# Mutating a minibinder against the bacterial UPF0145 protein A2168_01995

The target is the bacterial UPF0145 protein A2168_01995.

Target sequence: MQIFTTPILDGIKIRQYKGIVIVRNVRAVNVVRDFFTSFRDIFGGRSQSYQEVMRMMQDDVIAEARNEAARLGANAIVGFSLDYDNIGSKNKSLLMASAKGTAVVIE

Starting binder sequence: GPPNEPPYNLRVRAPDGSLVTFTADTPEEFREQVRAFLRYEDPDYGDDYELTPLVDDPEIAAEARRIFEEAYREWLEEQ

The predicted pose of the binder on its target:
């Protein structure tokens, strides 16, 4: 499964349009917990930084997008984009990672 | 003793064909995630949500389904 951010690939022929892929992942981000987790890592505990959580979310939505494109019978995704949104309230941070693209069969 | 609380992990296929996965440490966090997601949903698009729990514990799986369904009904009443 190849993923391209461009909607059109020079020199590559799209044989079929298989559909739209839209995949999201939602996680809570606890600022206080993330601080204590990082502090524990310094004093011998393991912790995940805020950047590591965002990378995990990115990897998850990309993997799900590949699986969805494959389910549609595609071998590539074109026009791929990934965005983060804060969908929580003022007192709570909820991150949503969203991936979208067009599932296609290319030669 | 038993392991730390298992994460609430639910995959949902929305009526528009999109796929959303929720991952939370507690049922309260999970409920908040579902409510926040539903804020962006369109009640006129359809009501056929397909729920797939991604946790092996059958009690947690059933609870995740109930939390989603309850939050969905509450959201509809607010529309």

All structures and effects on binding described here are computed predictions, not measurements.

## The binder's strands and the target's strand edge

The first mutant, R13E+F22I, is predicted to be strongly deleterious. In the starting binder, R13 forms a salt bridge with target E68, and F22 rests against target V26. Glutamate would put like charges together, and isoleucine offers less nonpolar surface. Either could matter, but the mutant cannot be placed reliably on the target, so its contacts are unknown.

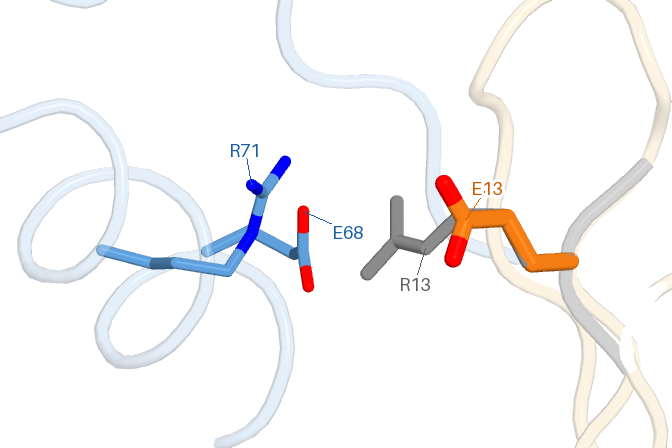
R13E, laid onto the starting pose, near target E68 and R71, with the old side chain gray, the new one orange and target residues blue. The close-ups each come from a single predicted structure, whose polar contacts are dashed; the text goes by what most predictions agree on, which may be fewer bonds.

With L19V+T21Y, the modelled interaction gets much weaker. Both positions lie in the binder's second strand, whose backbone pairs with target I22, R24 and V26. Binder L19 also touches target E68, and T21 hydrogen-bonds to target E64. Tyrosine may be too bulky here, although again no dependable pose emerges.

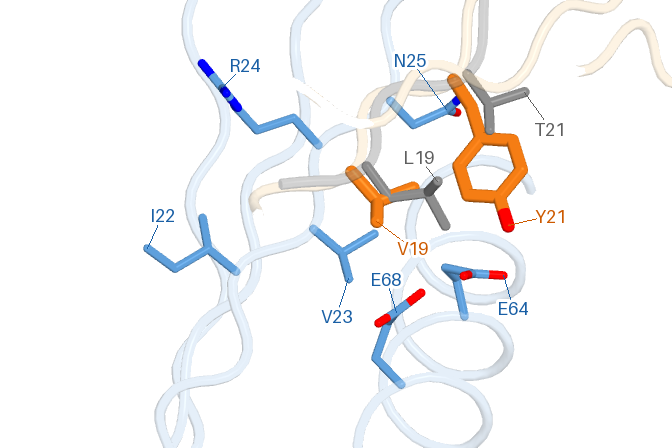
T21Y and L19V beside target I22 to N25, E64 and E68.

The predicted effect of L19I+T23S+Q33L+A71V is strongly positive. Binder I19 and S23 preserve the strand pairing, and V71, in the second helix, makes no lasting target contact. In the first helix, L33 keeps glutamine's contacts with target V26 and L94 and adds R27 and A28, while binder E5 gains a salt bridge to target R27. Leucine plausibly suits this largely nonpolar patch, though no single mutation can be credited. This mutant becomes the current lead.

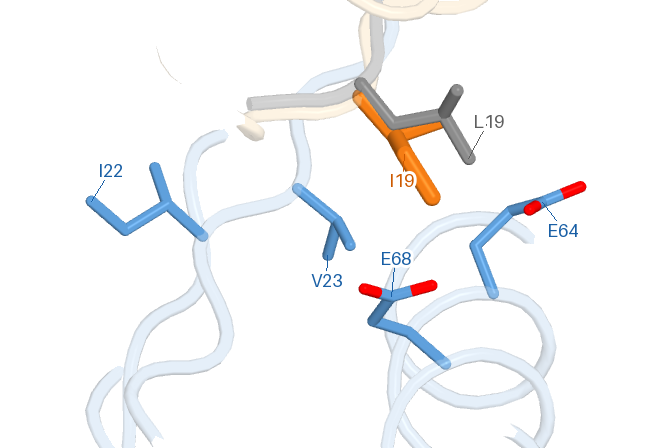
L19I among target I22, V23, E64 and E68.

P3E+S23F+A36E+E41D has a large negative predicted effect. Binder F23 retains its backbone bond to target V26 and lies against N25 and R27, but nearby binder T21 loses its backbone bond to target N25. Binder position 36 shifts from target I87 to L94, bringing a charge to a nonpolar surface, while E3 and D41 have no stable partner. Crowding on the strand and a misplaced carboxylate are both possible causes.

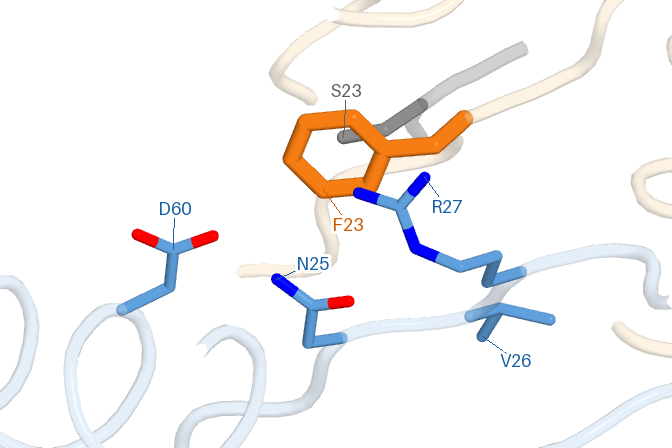
S23F beside target N25, V26, R27 and D60.

T21L+T26D is predicted to be beneficial. Binder L21 gives up threonine's hydroxyl but keeps the backbone pairing and lies against target N25 and E64. Its neighbour I19 gains contacts with target V23 and E64. Since binder D26 sits in a loop with no regular target contact, better packing along the strand is the likelier explanation. Both mutations enter the current lead.

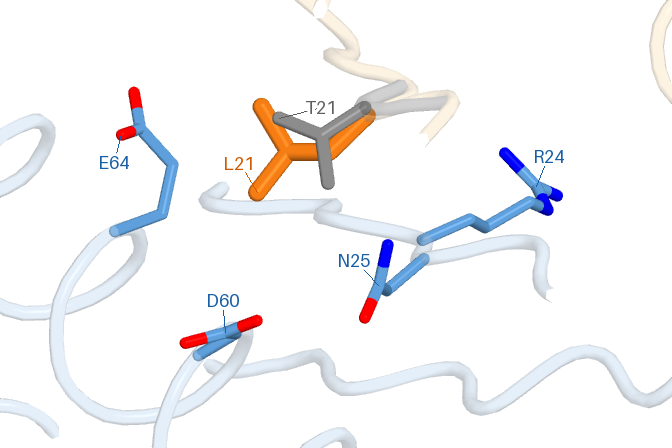
T21L with target R24, N25, D60 and E64.

## The first helix and the neighbouring strands

For E29Y+E32L+A36M+F37W, the modelled interaction gets far weaker. Binder Y29 trades a salt bridge with target K92 for a hydrogen bond to N30, and L32 now leans on target K92. M36 moves from target I87 to L94, and W37 loses phenylalanine's contacts with target R24, V26 and M96. The added bulk may keep the helix from seating on the target's strands.

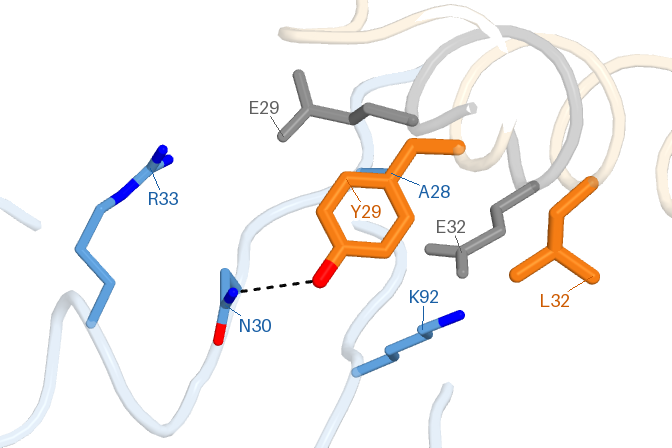
E29Y and E32L near target A28, N30, R33 and K92.

R13K+V20L+F22L+E41A is predicted to be highly deleterious. Binder K13, L20 and L22 keep their respective target partners E68, R24 and V26. Alanine at binder position 41, however, forfeits a salt bridge with target R24 and a contact with M96. That is the clearest chemical loss, although the reshaped strand side chains may also fit less well.

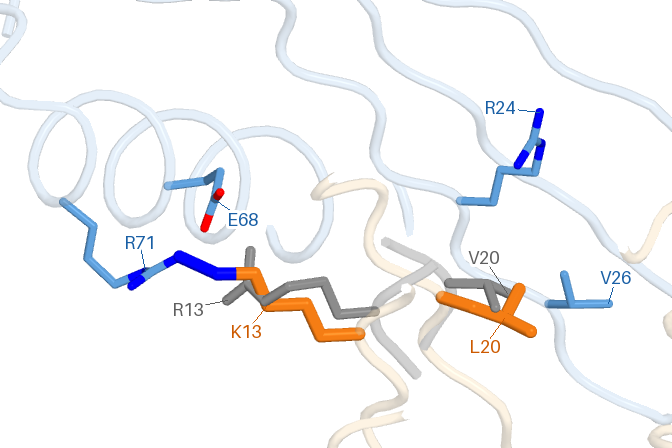
R13K and V20L with target R24, V26, E68 and R71.

The predicted effect of R11K+G17H+L21I+E32H is negative. Binder K11 still forms a salt bridge with target E64, I21 has the same partners as leucine, and both histidines only graze the target. Elsewhere, binder F22, A36 and Y40 lose interactions with target V26, I87 and D85, respectively. The contacts do not reveal which mutation is responsible.

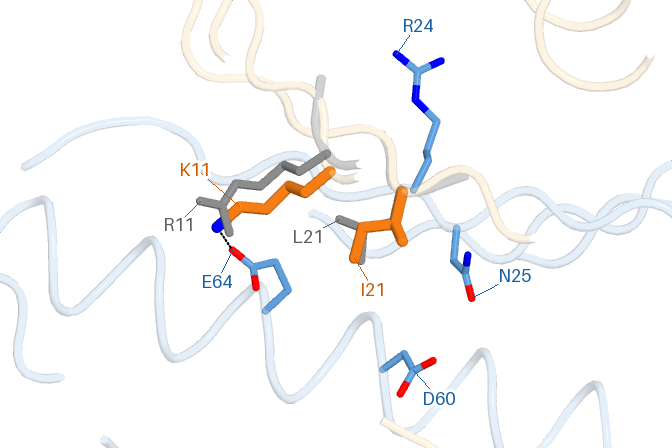
L21I and R11K beside target R24, N25, D60 and E64.

E29F+A36M makes the modelled interaction much weaker. Binder F29 touches target A28, N30 and K92 but cannot form glutamate's salt bridge. M36 again meets target L94 instead of I87, and binder F22 and F37 lose target V26 and R24, respectively. Larger side chains on this helix face seem to disturb the surrounding packing.

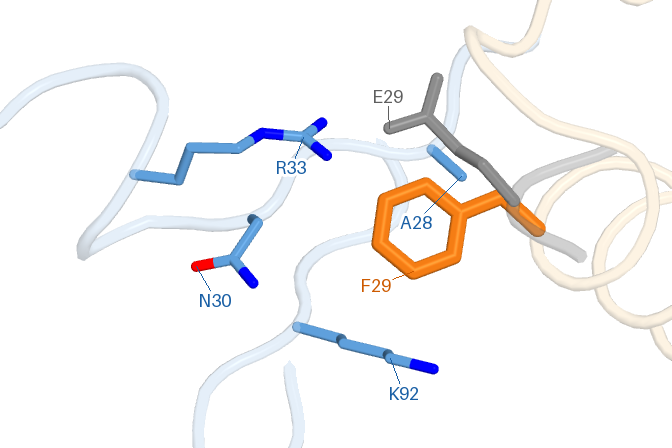
E29F near target A28, N30, R33 and K92.

D25E+F37Y has a positive predicted effect. Binder Y37 keeps the ring's contacts with target R24, V26 and M96 and adds a hydrogen bond to R24. In the binder's loop, E25 gives up a salt bridge with target R33 and only brushes R46. The tyrosine hydroxyl is thus the more plausible contributor, adding a polar interaction without sacrificing packing. The current lead takes on both mutations.

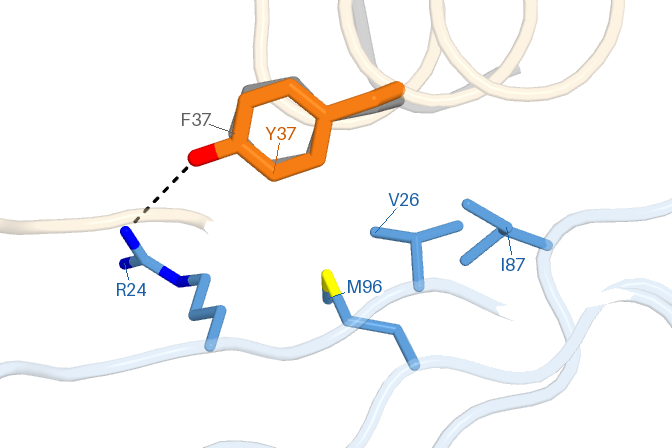
F37Y among target R24, V26, I87 and M96.

## Side chains around target R24 and V26

P2N+S23T+Y37F+E41Q is predicted to be strongly deleterious. Binder T23 keeps serine's contacts, and N2 just reaches target M56. Neither F37 nor Q41 engages the target steadily, so their links to target R24 and M96 disappear. Phenylalanine made these contacts in an earlier lead carrying E41, which suggests that the salt bridge helps hold this end of the helix in place.

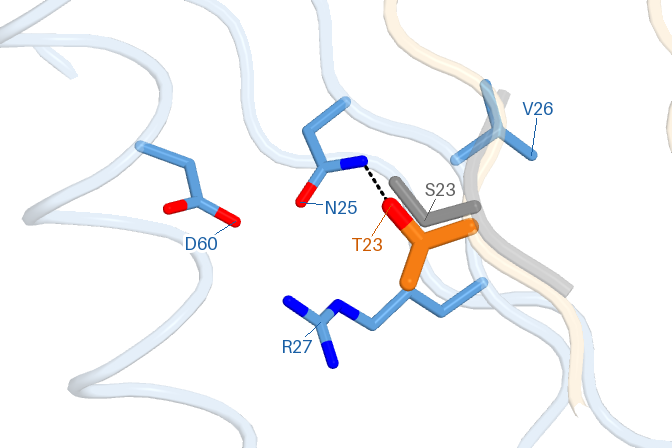
S23T beside target N25, V26, R27 and D60.

S23T+L33M is predicted to be roughly neutral. Binder T23 again keeps the hydrogen bond to target N25, while M33 covers target V26, R27 and A28 but not L94. Binder E29 regains its salt bridge with target K92, and Y37 loses target V26. Both mutated sites appear to tolerate a similar side chain, and the current lead is unchanged.

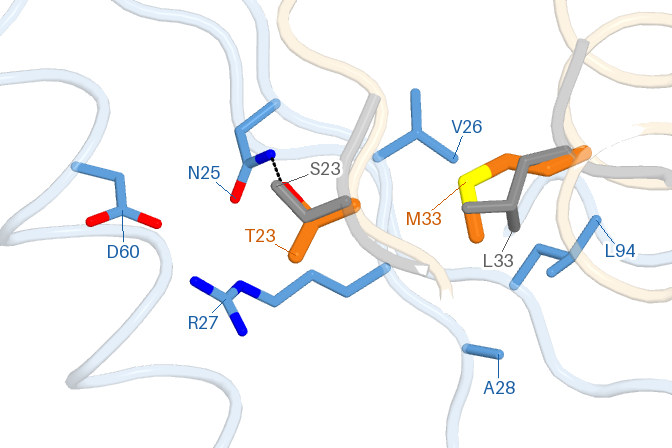
L33M and S23T with target N25 to A28 and L94.

With N4H+Y37W, the modelled interaction gets weaker. Binder H4 gains a backbone hydrogen bond with target Q48, but W37 retains only target M96, losing R24 and V26. Binder Y40 also leaves target D85. As with the earlier tryptophan, the double ring is probably too large for this site.

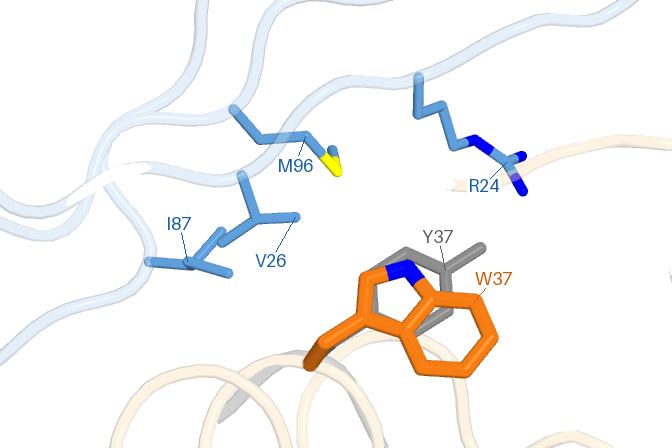
Y37W among target R24, V26, I87 and M96.

The predicted effect of I19Q+Y40Q is strongly negative. Binder Q19 preserves the strand pairing and hydrogen-bonds to target E64, but no longer touches E68. Neighbouring L21 loses its packing against target N25, D60 and E64. On the binder's helix, Q40 keeps target I87 while losing D85 and M96. One new hydrogen bond apparently cannot replace the packing lost in two regions.

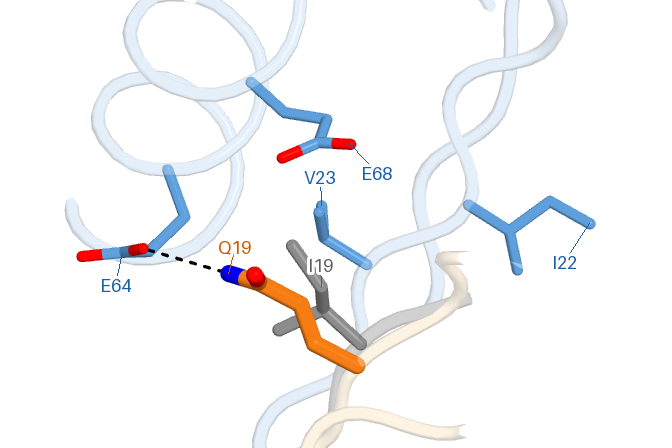
I19Q among target I22, V23, E64 and E68.

L21V+Y40H leaves the modelled interaction about the same. Binder V21 keeps its backbone bonds and its contact with target E64, while H40, like glutamine before it, touches only target I87. Similar losses at these two positions accompanied the previous mutant, so I19Q is the likelier, though unproven, source of that decline. Neither L21V nor Y40H is carried forward.

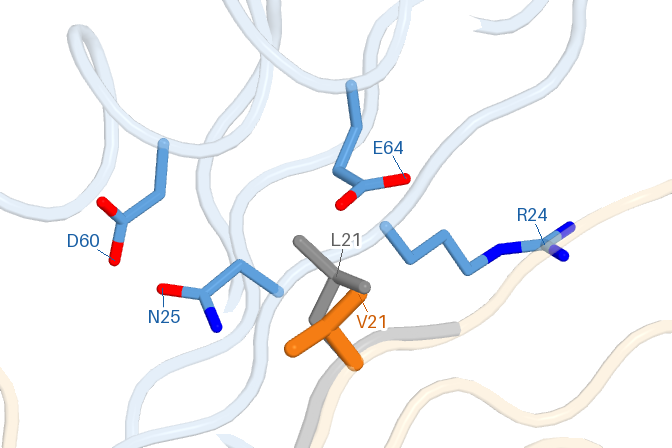
L21V with target R24, N25, D60 and E64.

V20Y+F22L+Y37F+E41Y is predicted to be highly deleterious. Both new tyrosines contact target R24, Y20 with a hydrogen bond, but the salt bridge from binder E41 is gone. L22 still meets target V26, whereas F37 merely skims target L94. Binder S23 loses its backbone pairing with target V26, suggesting that crowding around target R24 loosens the paired strands.

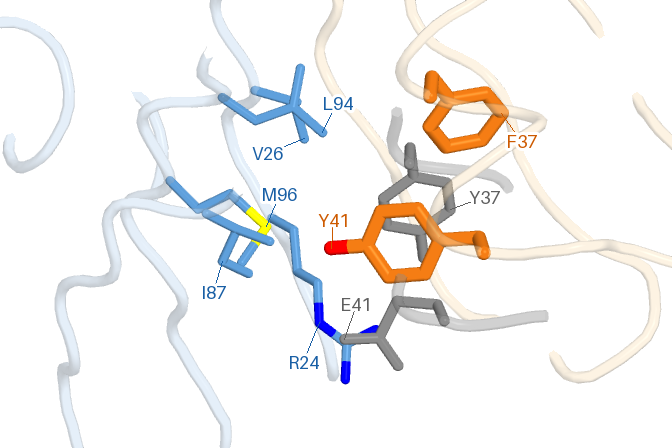
Y37F and E41Y near target R24, V26, L94 and M96.

## The flanks of the interface

R13W+V20S makes the modelled interaction far weaker. Binder W13 loses the salt bridge with target E68 and hardly reaches R71, while S20 keeps only a marginal contact with target R24. Binder L21 and S23 also lose hydrogen bonds to target N25. The lost charge pair and the lost nonpolar support probably both matter.

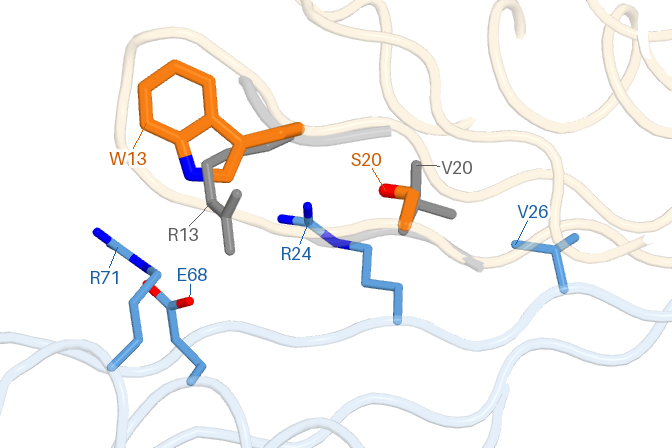
R13W and V20S with target R24, V26, E68 and R71.

For G1N+E29P, the predicted effect is large and negative. The binder's first residue has no stable target contact in either form, whereas P29 loses glutamate's contact with target A28. Further along the helix, binder A36 and E41 lose target I87 and M96, respectively. Proline lacks a backbone amide hydrogen and may distort the start of the helix.

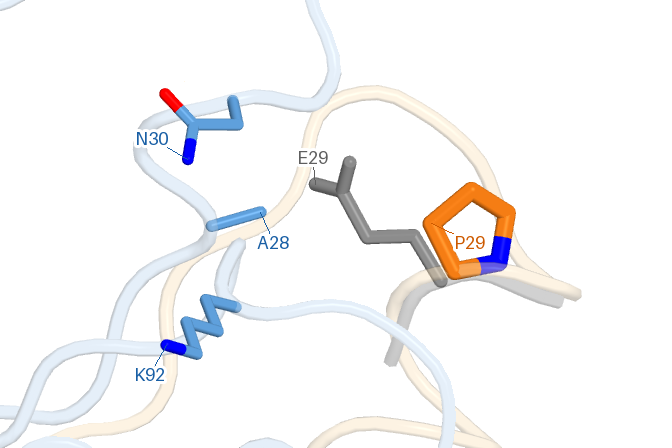
E29P near target A28, N30 and K92.

## The whole interface

The best design carries L19I+T21L+T23S+D25E+T26D+Q33L+F37Y+A71V, and its modelled interaction is much stronger than that of the starting binder.

Final binder sequence: GPPNEPPYNLRVRAPDGSIVLFSAEDPEEFRELVRAYLRYEDPDYGDDYELTPLVDDPEIAAEARRIFEEVYREWLEEQ

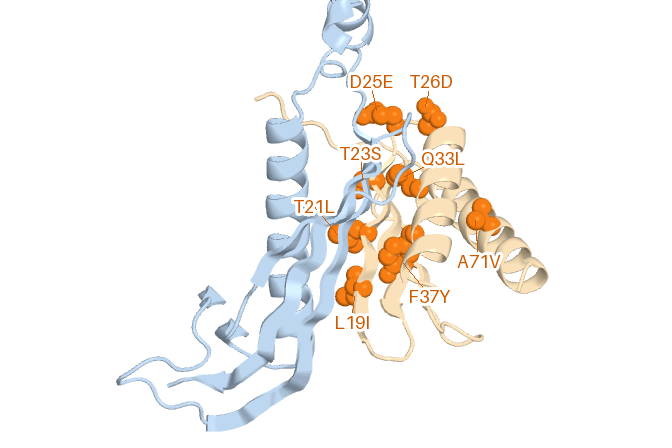
The final complex, with the target pale blue, the binder pale orange and side chains that differ from the start as orange spheres.

The predictions favor a binder strand that pairs with target I22, R24 and V26, backed by a helix lying across target V26, I87, L94 and M96. Because the mutations come in groups, the preferences at single positions are inferences.

On the binder's strand, the favored pattern is isoleucine at 19, valine at 20, leucine or valine at 21, phenylalanine at 22, and serine or threonine at 23. On its helix, the predictions favor leucine or methionine at 33, a small alanine at 36 against target I87, and tyrosine at 37 to both pack and hydrogen-bond with target R24. Binder position 40 accepts tyrosine or histidine. Complementary charges surround this core, with binder R11 and R13 facing target E64 and E68, binder E41 facing target R24, and binder E29 near target K92.

The predictions disfavor replacing binder R13 or E41, polar side chains at 19 or 20, aromatic rings at 21, 23 or 29, proline at 29, larger residues at 36 and tryptophan at 37. Added bulk often makes a new local contact while costing established ones elsewhere.